A phenylalanine on one helix, flanked by proline-bearing loops, marks the binding site on the damage-inducible protein DinB from Cytophagales. The binder is an 84-residue minibinder. All structures and binding effects here come from calculation rather than experiment.

Target: MTSLPTQQYELVKSARGALLAYCATLTPAHFGEPLAQFDGSGIRQLLVHVAGTYHFWLGTFALRHQPPAFAAEHAYDLAQVRQLYDDVNMLVEEFTRHFHGRWDDTVTGPVANRVTLVSTTPLELLLHVITHEFHHKGQVLSMSRQLGYQPADTDIIRFP

Starting binder: QSSSSPSDEEADDQKIAEALQELYELYKAMKKSKSSKKSKKLAKKFKKKLKKLKKLLKAAGFENWSDKEVETYAYQQMFFARLQ

Predicted complex (target, then binder):
Amino acid sequence: MTSLPTQQYELVKSARGALLAYCATLTPAHFGEPLAQFDGSGIRQLLVHVAGTYHFWLGTFALRHQPPAFAAEHAYDLAQVRQLYDDVNMLVEEFTRHFHGRWDDTVTGPVANRVTLVSTTPLELLLHVITHEFHHKGQVLSMSRQLGYQPADTDIIRFP
Amino acid sequence: QSSSSPSDEEADDQKIAEALQELYELYKAMKKSKSSKKSKKLAKKFKKKLKKLKKLLKAAGFENWSDKEVETYAYQQMFFARLQ
Repeated sequence: MTSLPTQQYELVKSARGALLAYCATLTPAHFGEPLAQFDGSGIRQLLVHVAGTYHFWLGTFALRHQPPAFAAEHAYDLAQVRQLYDDVNMLVEEFTRHFHGRWDDTVTGPVANRVTLVSTTPLELLLHVITHEFHHKGQVLSMSRQLGYQPADTDIIRFP
Repeated sequence: QSSSSPSDEEADDQKIAEALQELYELYKAMKKSKSSKKSKKLAKKFKKKLKKLKKLLKAAGFENWSDKEVETYAYQQMFFARLQ
């Protein structure tokens, strides 16, 4: 029987798929363009940031795994961004398997720029990274509107 | 090794958190430095602190990571944790 967190993440992947398919309609120049109204952030930069945040909280903080190498200044194209999310999917699968039946366990660890250690739960961690992704999805859509595009429907509940 | 209690694990993790903060302050100082000599001196301190971090990570139960993996961890902490 597939667990509820696993089923919820399948829905997250579905919405991300719609967003990435929409991003494929942008020119490569617009995909990578830093925007002054967003403090120099851009569509690509946010998509890479979201992938990195999954790795930080689920991989490094919770599982104490070695982090992946992210090149902060690398100009990922969309195919490379899709590969980053393939790795995120493998990590989420490992995370949900590891914490199966233990969603309320305490997870404690160091976080830079924090005097006090962070204590949380696997439930809170998974919800944190998912809602963080959707927060930045909204920004990505706003950036694309500023660049002159009209976003496709990228909600979980979608009508073709 | 003495028994591992929650307070012992917290103490190990707290040392990591402090080392990470020191690395972040050194990184910021290196970015602001206008002197090649000062920048090299700060970079040397940064590498020395990474070696200390490596020992702290091992003591806290992380796998035995390479110098490169420890460096990657430090940058991950400095850049991703802040941008929640």

Initially, the binder's third helix lies over that phenylalanine, Phe56, while its first helix follows the target loop from Pro110 to Leu117. All edits are to the binder, each made on the best design so far.

## Variant 1

D13R with Q76R is predicted to be severely damaging. No reliable binding pose emerges. Binder Asp13 had a salt bridge to target Arg64, and Gln76 a hydrogen bond to target Thr60. Arginine at 13 would face a like charge, a plausible source of trouble.

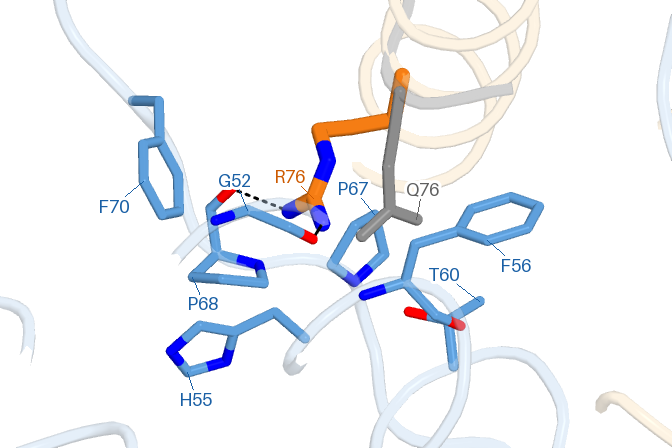
Q76R near target Phe56, Thr60 and Pro67, with the old side chain gray, the new one orange and target residues blue. Dashes in these pictures mark polar contacts in a single prediction; the text follows the consensus of the predictions, so the two can differ.

## Variant 2

E10R, F80M and L83F are predicted to be tolerated, with no real gain. Arg10 only grazes target Leu117, where glutamate packed. Met80 keeps the hydrophobic contact with target Phe56, trading Gly52 and Phe70 for Thr53, and Phe83 meets target His49 as leucine did.

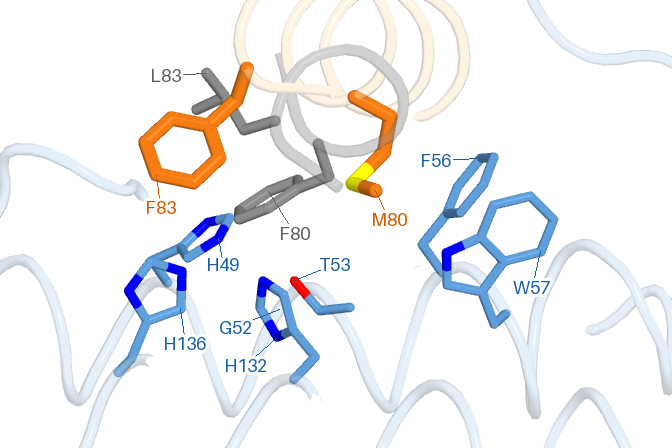
F80M and L83F beside target His49, Thr53 and Phe56.

## Variant 3

Together, F62I and A81E are predicted to be damaging. Ile62 still rests against target Arg64, but Glu81 loses alanine's contact with target Phe56, and binder Gln77 loses its hydrogen bond to target Pro110. A carboxylate may sit poorly beside this nonpolar patch.

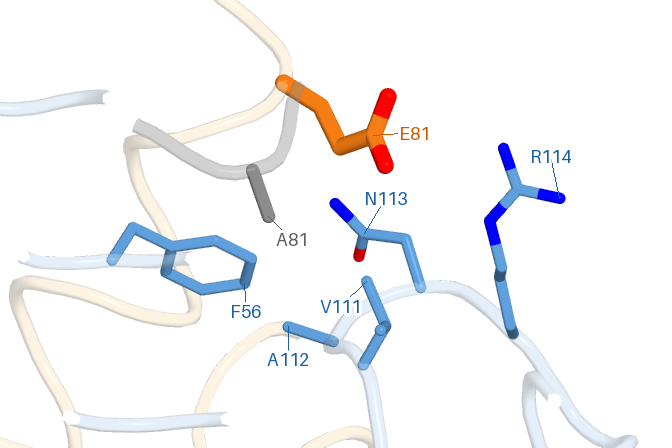
A81E with target Phe56, Ala112 and Asn113.

## Variant 4

The combination of E10I, L20V and E69D is predicted to be heavily damaging. Ile10 slips almost off target Leu117, while Val20 and Asp69 retain target Ala112 and Gln66. Elsewhere, binder Tyr73 leaves target Pro67 and binder Phe80 leaves Gly52. These modest shifts hardly explain so large a drop.

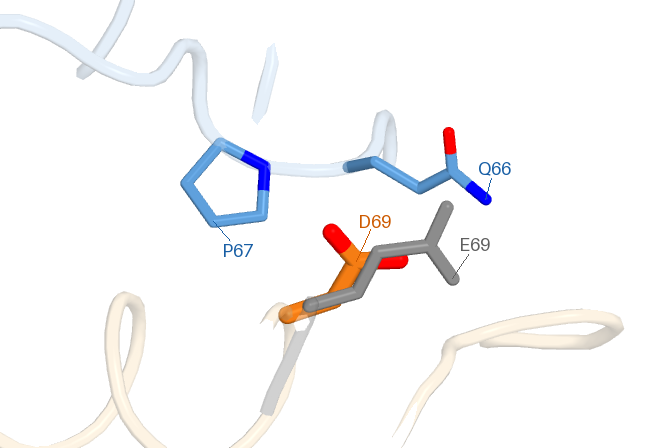
E69D next to target Gln66 and Pro67.

## Variant 5

F80Y plus Q84K is predicted to be tolerated, though no better. Tyr80 preserves the ring's packing on target Gly52 and Phe56 but not Phe70. Lys84 gives up target Trp57 and only brushes nearby histidines, so that contact looks dispensable.

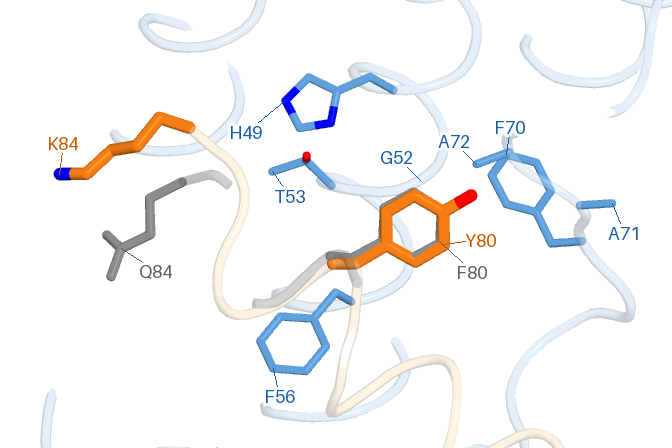
F80Y and Q84K with target His49, Gly52, Phe56 and Phe70.

## Variant 6

Pairing L20F with A81M is predicted to be severely damaging. The binder no longer docks convincingly. Leu20 had rested on target Ala112 and Ala81 on target Phe56, and either larger side chain could crowd its spot.

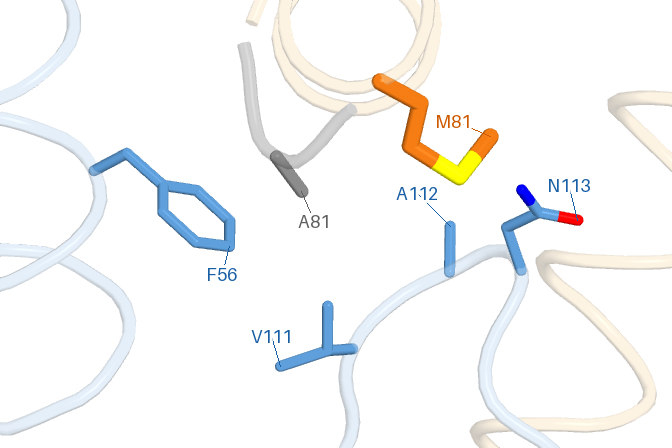
A81M near target Phe56 and Ala112, with the variant laid onto the earlier design's pose.

## Variant 7

A17R and A81W are predicted to be damaging. Arg17 keeps target Pro110, adds Val115 and Thr116, and hydrogen-bonds to the Arg114 backbone. Trp81, however, loses target Phe56 and scarcely reaches Asn113. Its bulk may outweigh the added contacts, or arginine may itself fit badly.

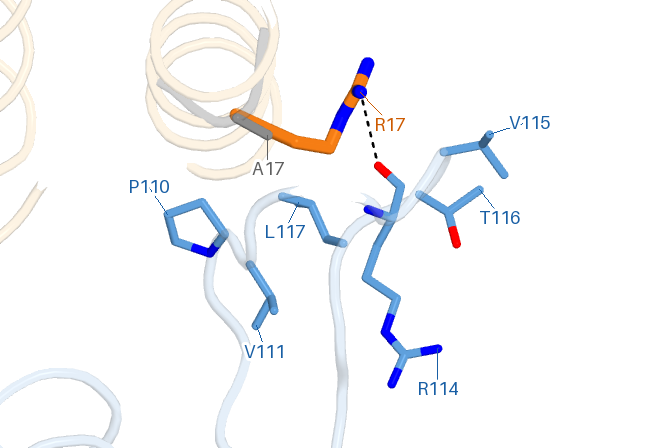
A17R along target Pro110, Arg114, Val115 and Thr116.

## Variant 8

Q21N, E69T and F80Y are predicted to be advantageous, and all are carried forward. Glutamine at 21 hydrogen-bonded to the backbone of target Asn113; the shorter asparagine bonds to that of Arg114 too. Thr69 adds target Pro67 to its Gln66 contact, while Tyr80 packs only on target Phe56. F80Y brought no gain alongside Q84K, which tentatively points to the other edits.

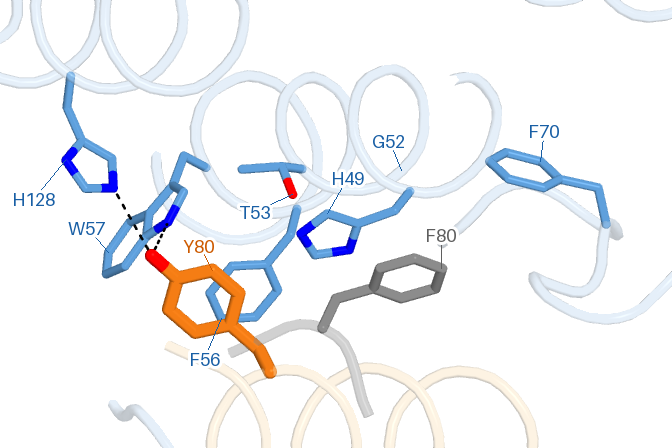
F80Y among target Gly52, Thr53 and Phe56.

## Variant 9

N21Y, W65Y and Y73D together are predicted to be severely damaging. No dependable pose remains. The edits remove the amide that bonded to target Asn113 and Arg114, shrink the ring lying along target His65 to Pro67, and put a charge where tyrosine covered target Thr60 and Pro67. Any of these could contribute.

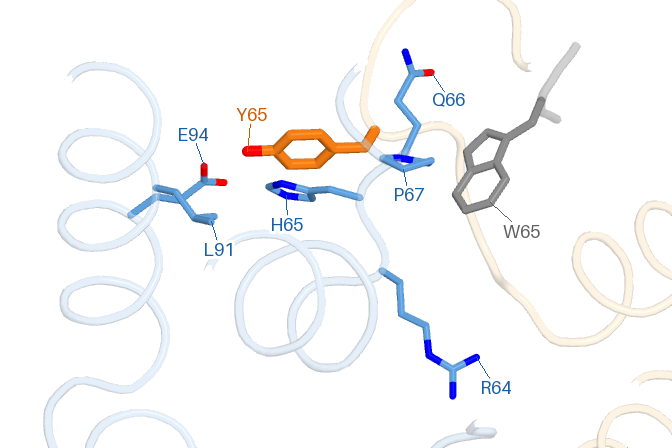
W65Y by target His65, Gln66 and Pro67, with the variant laid onto the earlier design's pose.

## Variant 10

The set L20F, Y24H and Y80L is predicted to be highly damaging. Docking becomes uncertain. Previously, binder Leu20, Tyr24 and Tyr80 lay against target Ala112, Asn113 and Phe56, respectively. L20F also appeared in variant 6, raising the suspicion that a ring fits poorly there.

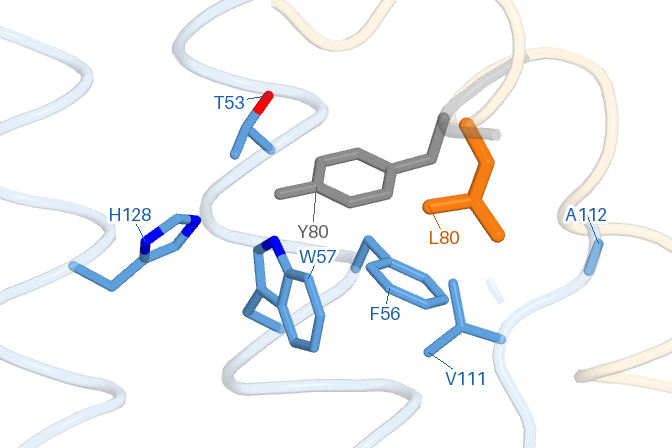
Y80L near target Thr53, Phe56 and Trp57.

## Variant 11

A17I, Q77F and A81L are predicted to be severely damaging. The model finds no trustworthy pose. Ala17 sat against target Pro110, and Ala81 had no steady contact. Gln77 packed on target Phe56 and Val111 while hydrogen-bonding to the Pro110 and Ala112 backbone, bonds a phenylalanine side chain cannot make.

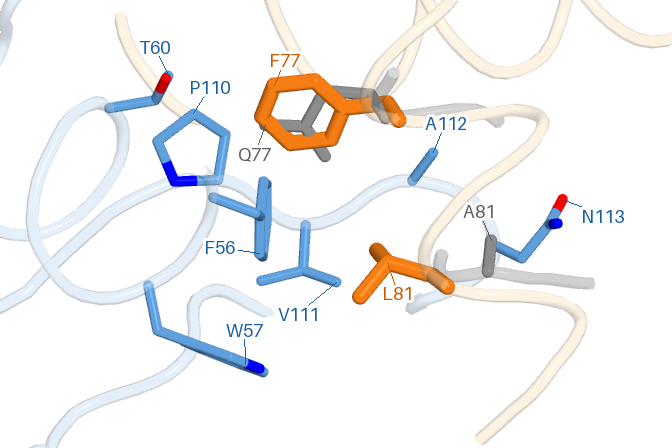
Q77F and A81L with target Phe56, Pro110, Val111 and Ala112.

## Variant 12

Combined, Q14N and Y73H are predicted to be damaging. Asn14 touches target Leu117 instead of hydrogen-bonding to the Val115 backbone. His73 keeps target Pro67 but loses Thr60. Both replacements may simply lack the reach.

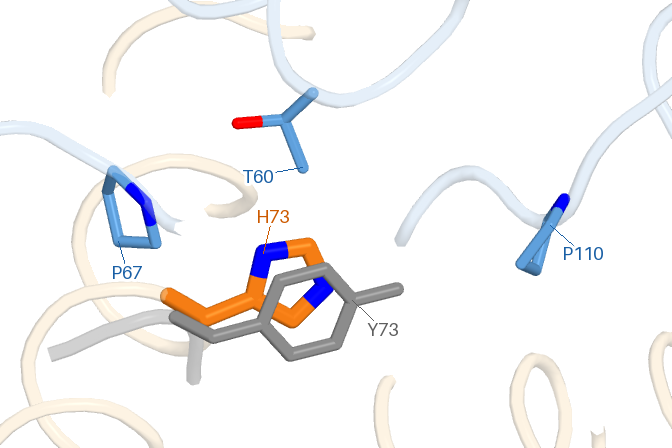
Y73H beside target Thr60 and Pro67.

## Variant 13

L20R, A60R and Q76K are predicted to be strongly damaging. The binder shifts, and its Asp13 loses the salt bridge to target Arg64. Arg20 swaps packing on target Ala112 for backbone hydrogen bonds to Val111, Arg114 and Val115. Arg60, replacing an alanine without steady contacts, grazes target Arg64, while Lys76 abandons target Phe56 and Thr60. The new bonds apparently cannot compensate.

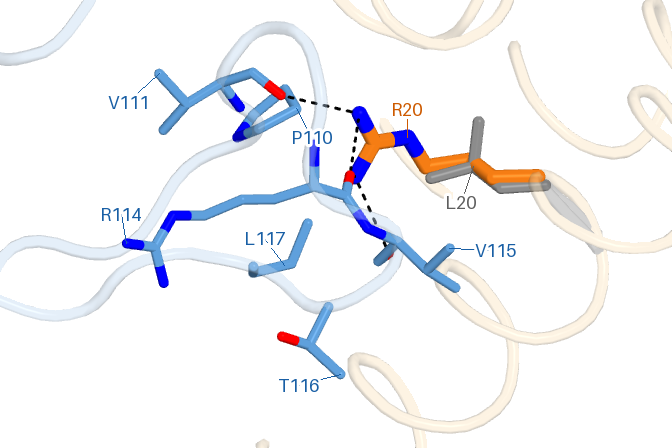
L20R near target Val111, Arg114 and Val115, with the old binder laid onto the new pose.

## Variant 14

I16V with F79Y is predicted to be advantageous, and this becomes the best design so far. Val16 holds target Pro110 as isoleucine did. Phenylalanine at 79 only skimmed target His49, whereas tyrosine hydrogen-bonds to it and packs on both His49 and Ala72. Binder Tyr80 also gains bonds to the backbone of target Gly52 and Thr53. The added hydroxyl is a plausible cause, though it is not tested alone.

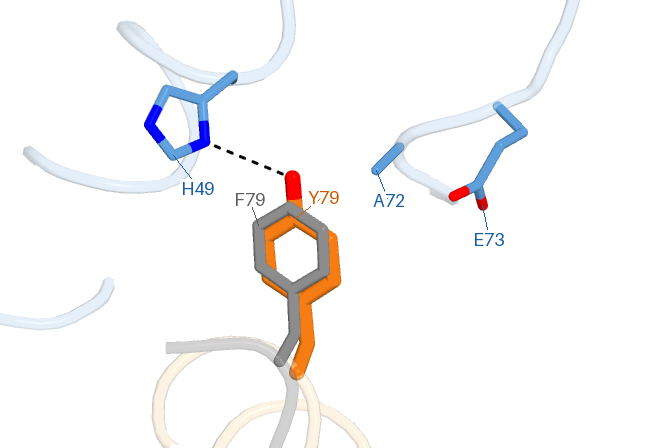
F79Y with target His49 and Ala72.

## Variant 15

A17I and Y79F are predicted to be damaging. Ile17 extends beyond target Pro110 to Thr116 and Leu117, but Phe79 loses the hydrogen bond to target His49 and most of its packing. This fits a useful role for the hydroxyl, although isoleucine may share the blame.

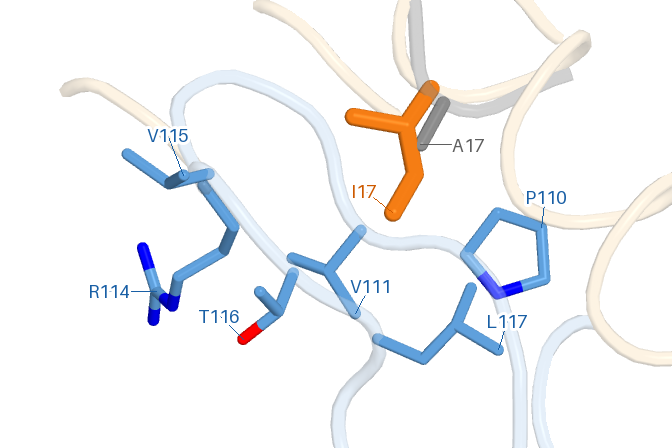
A17I along target Pro110, Thr116 and Leu117.

## Variant 16

S2K and E9Q are predicted to be tolerated, leaving the best design so far in place. Neither original residue had a steady target contact. Lys2 has none either, and Gln9 just grazes target Arg64.

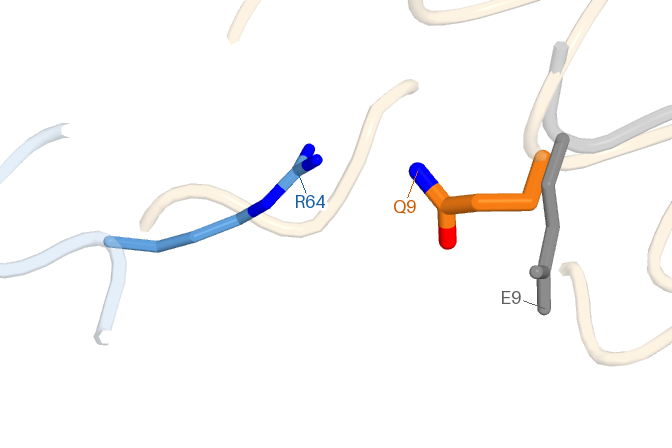
E9Q near target Arg64.

## Variant 17

E9Q, M78V and L83N are predicted to be tolerated, without improvement. Gln9 again brushes target Arg64, position 78 still makes no steady contact, and Asn83 skims target His49 like the leucine before it. Small gains and losses elsewhere seem to cancel.

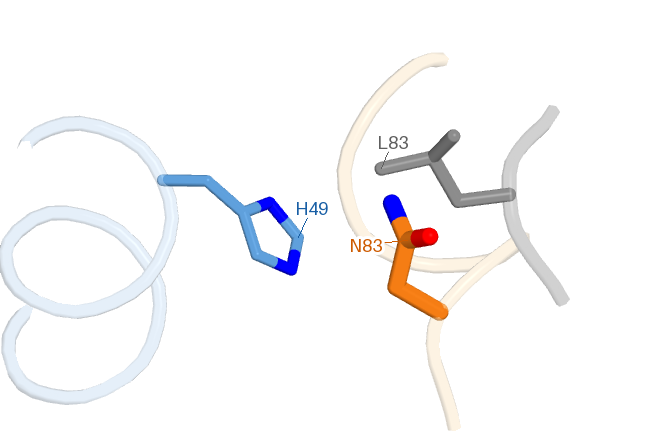
L83N beside target His49.

## What the target wants

The best design overall is variant 14, which carries I16V, Q21N, E69T, F79Y and F80Y and is predicted to bind far better than the start.

Final binder: QSSSSPSDEEADDQKVAEALNELYELYKAMKKSKSSKKSKKLAKKFKKKLKKLKKLLKAAGFENWSDKTVETYAYQQMYYARLQ

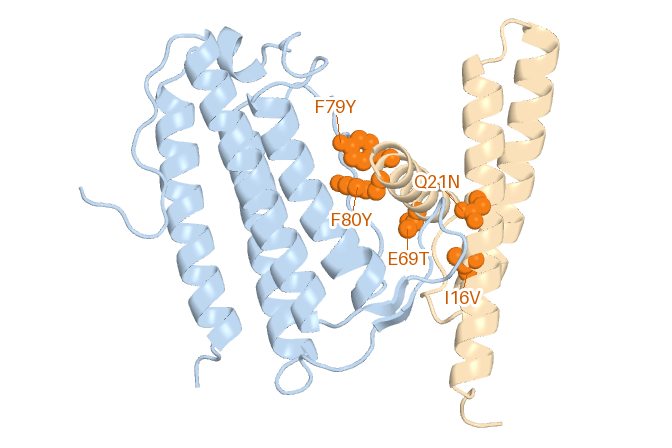
The final complex, with the target pale blue, the binder pale orange and side chains that differ from the start as orange spheres.

Because edits came in groups, preferences at single positions are inferences. On the binder's third helix, the predictions favor tyrosine at 79 to bond with target His49, tyrosine at 80 against target Phe56, and tyrosine at 73 across target Thr60 and Pro67. Neutral amides suit 76 and 77, where glutamines bond to target Thr60 and the Pro110 and Ala112 backbone. Threonine fits at 69, by target Gln66.

On the first helix, they favor aspartate at 13 opposite target Arg64, compact nonpolar residues at 16 and 17 against target Pro110, leucine at 20 on target Ala112, and asparagine at 21 for the backbone of target Asn113 and Arg114.

The predictions argue against enlarging binder Ala17 or Ala81, replacing Leu20, Tyr73 or Gln77, and placing positive charge at 13 or 76. Binder positions 2, 9, 78, 83 and 84 appear forgiving.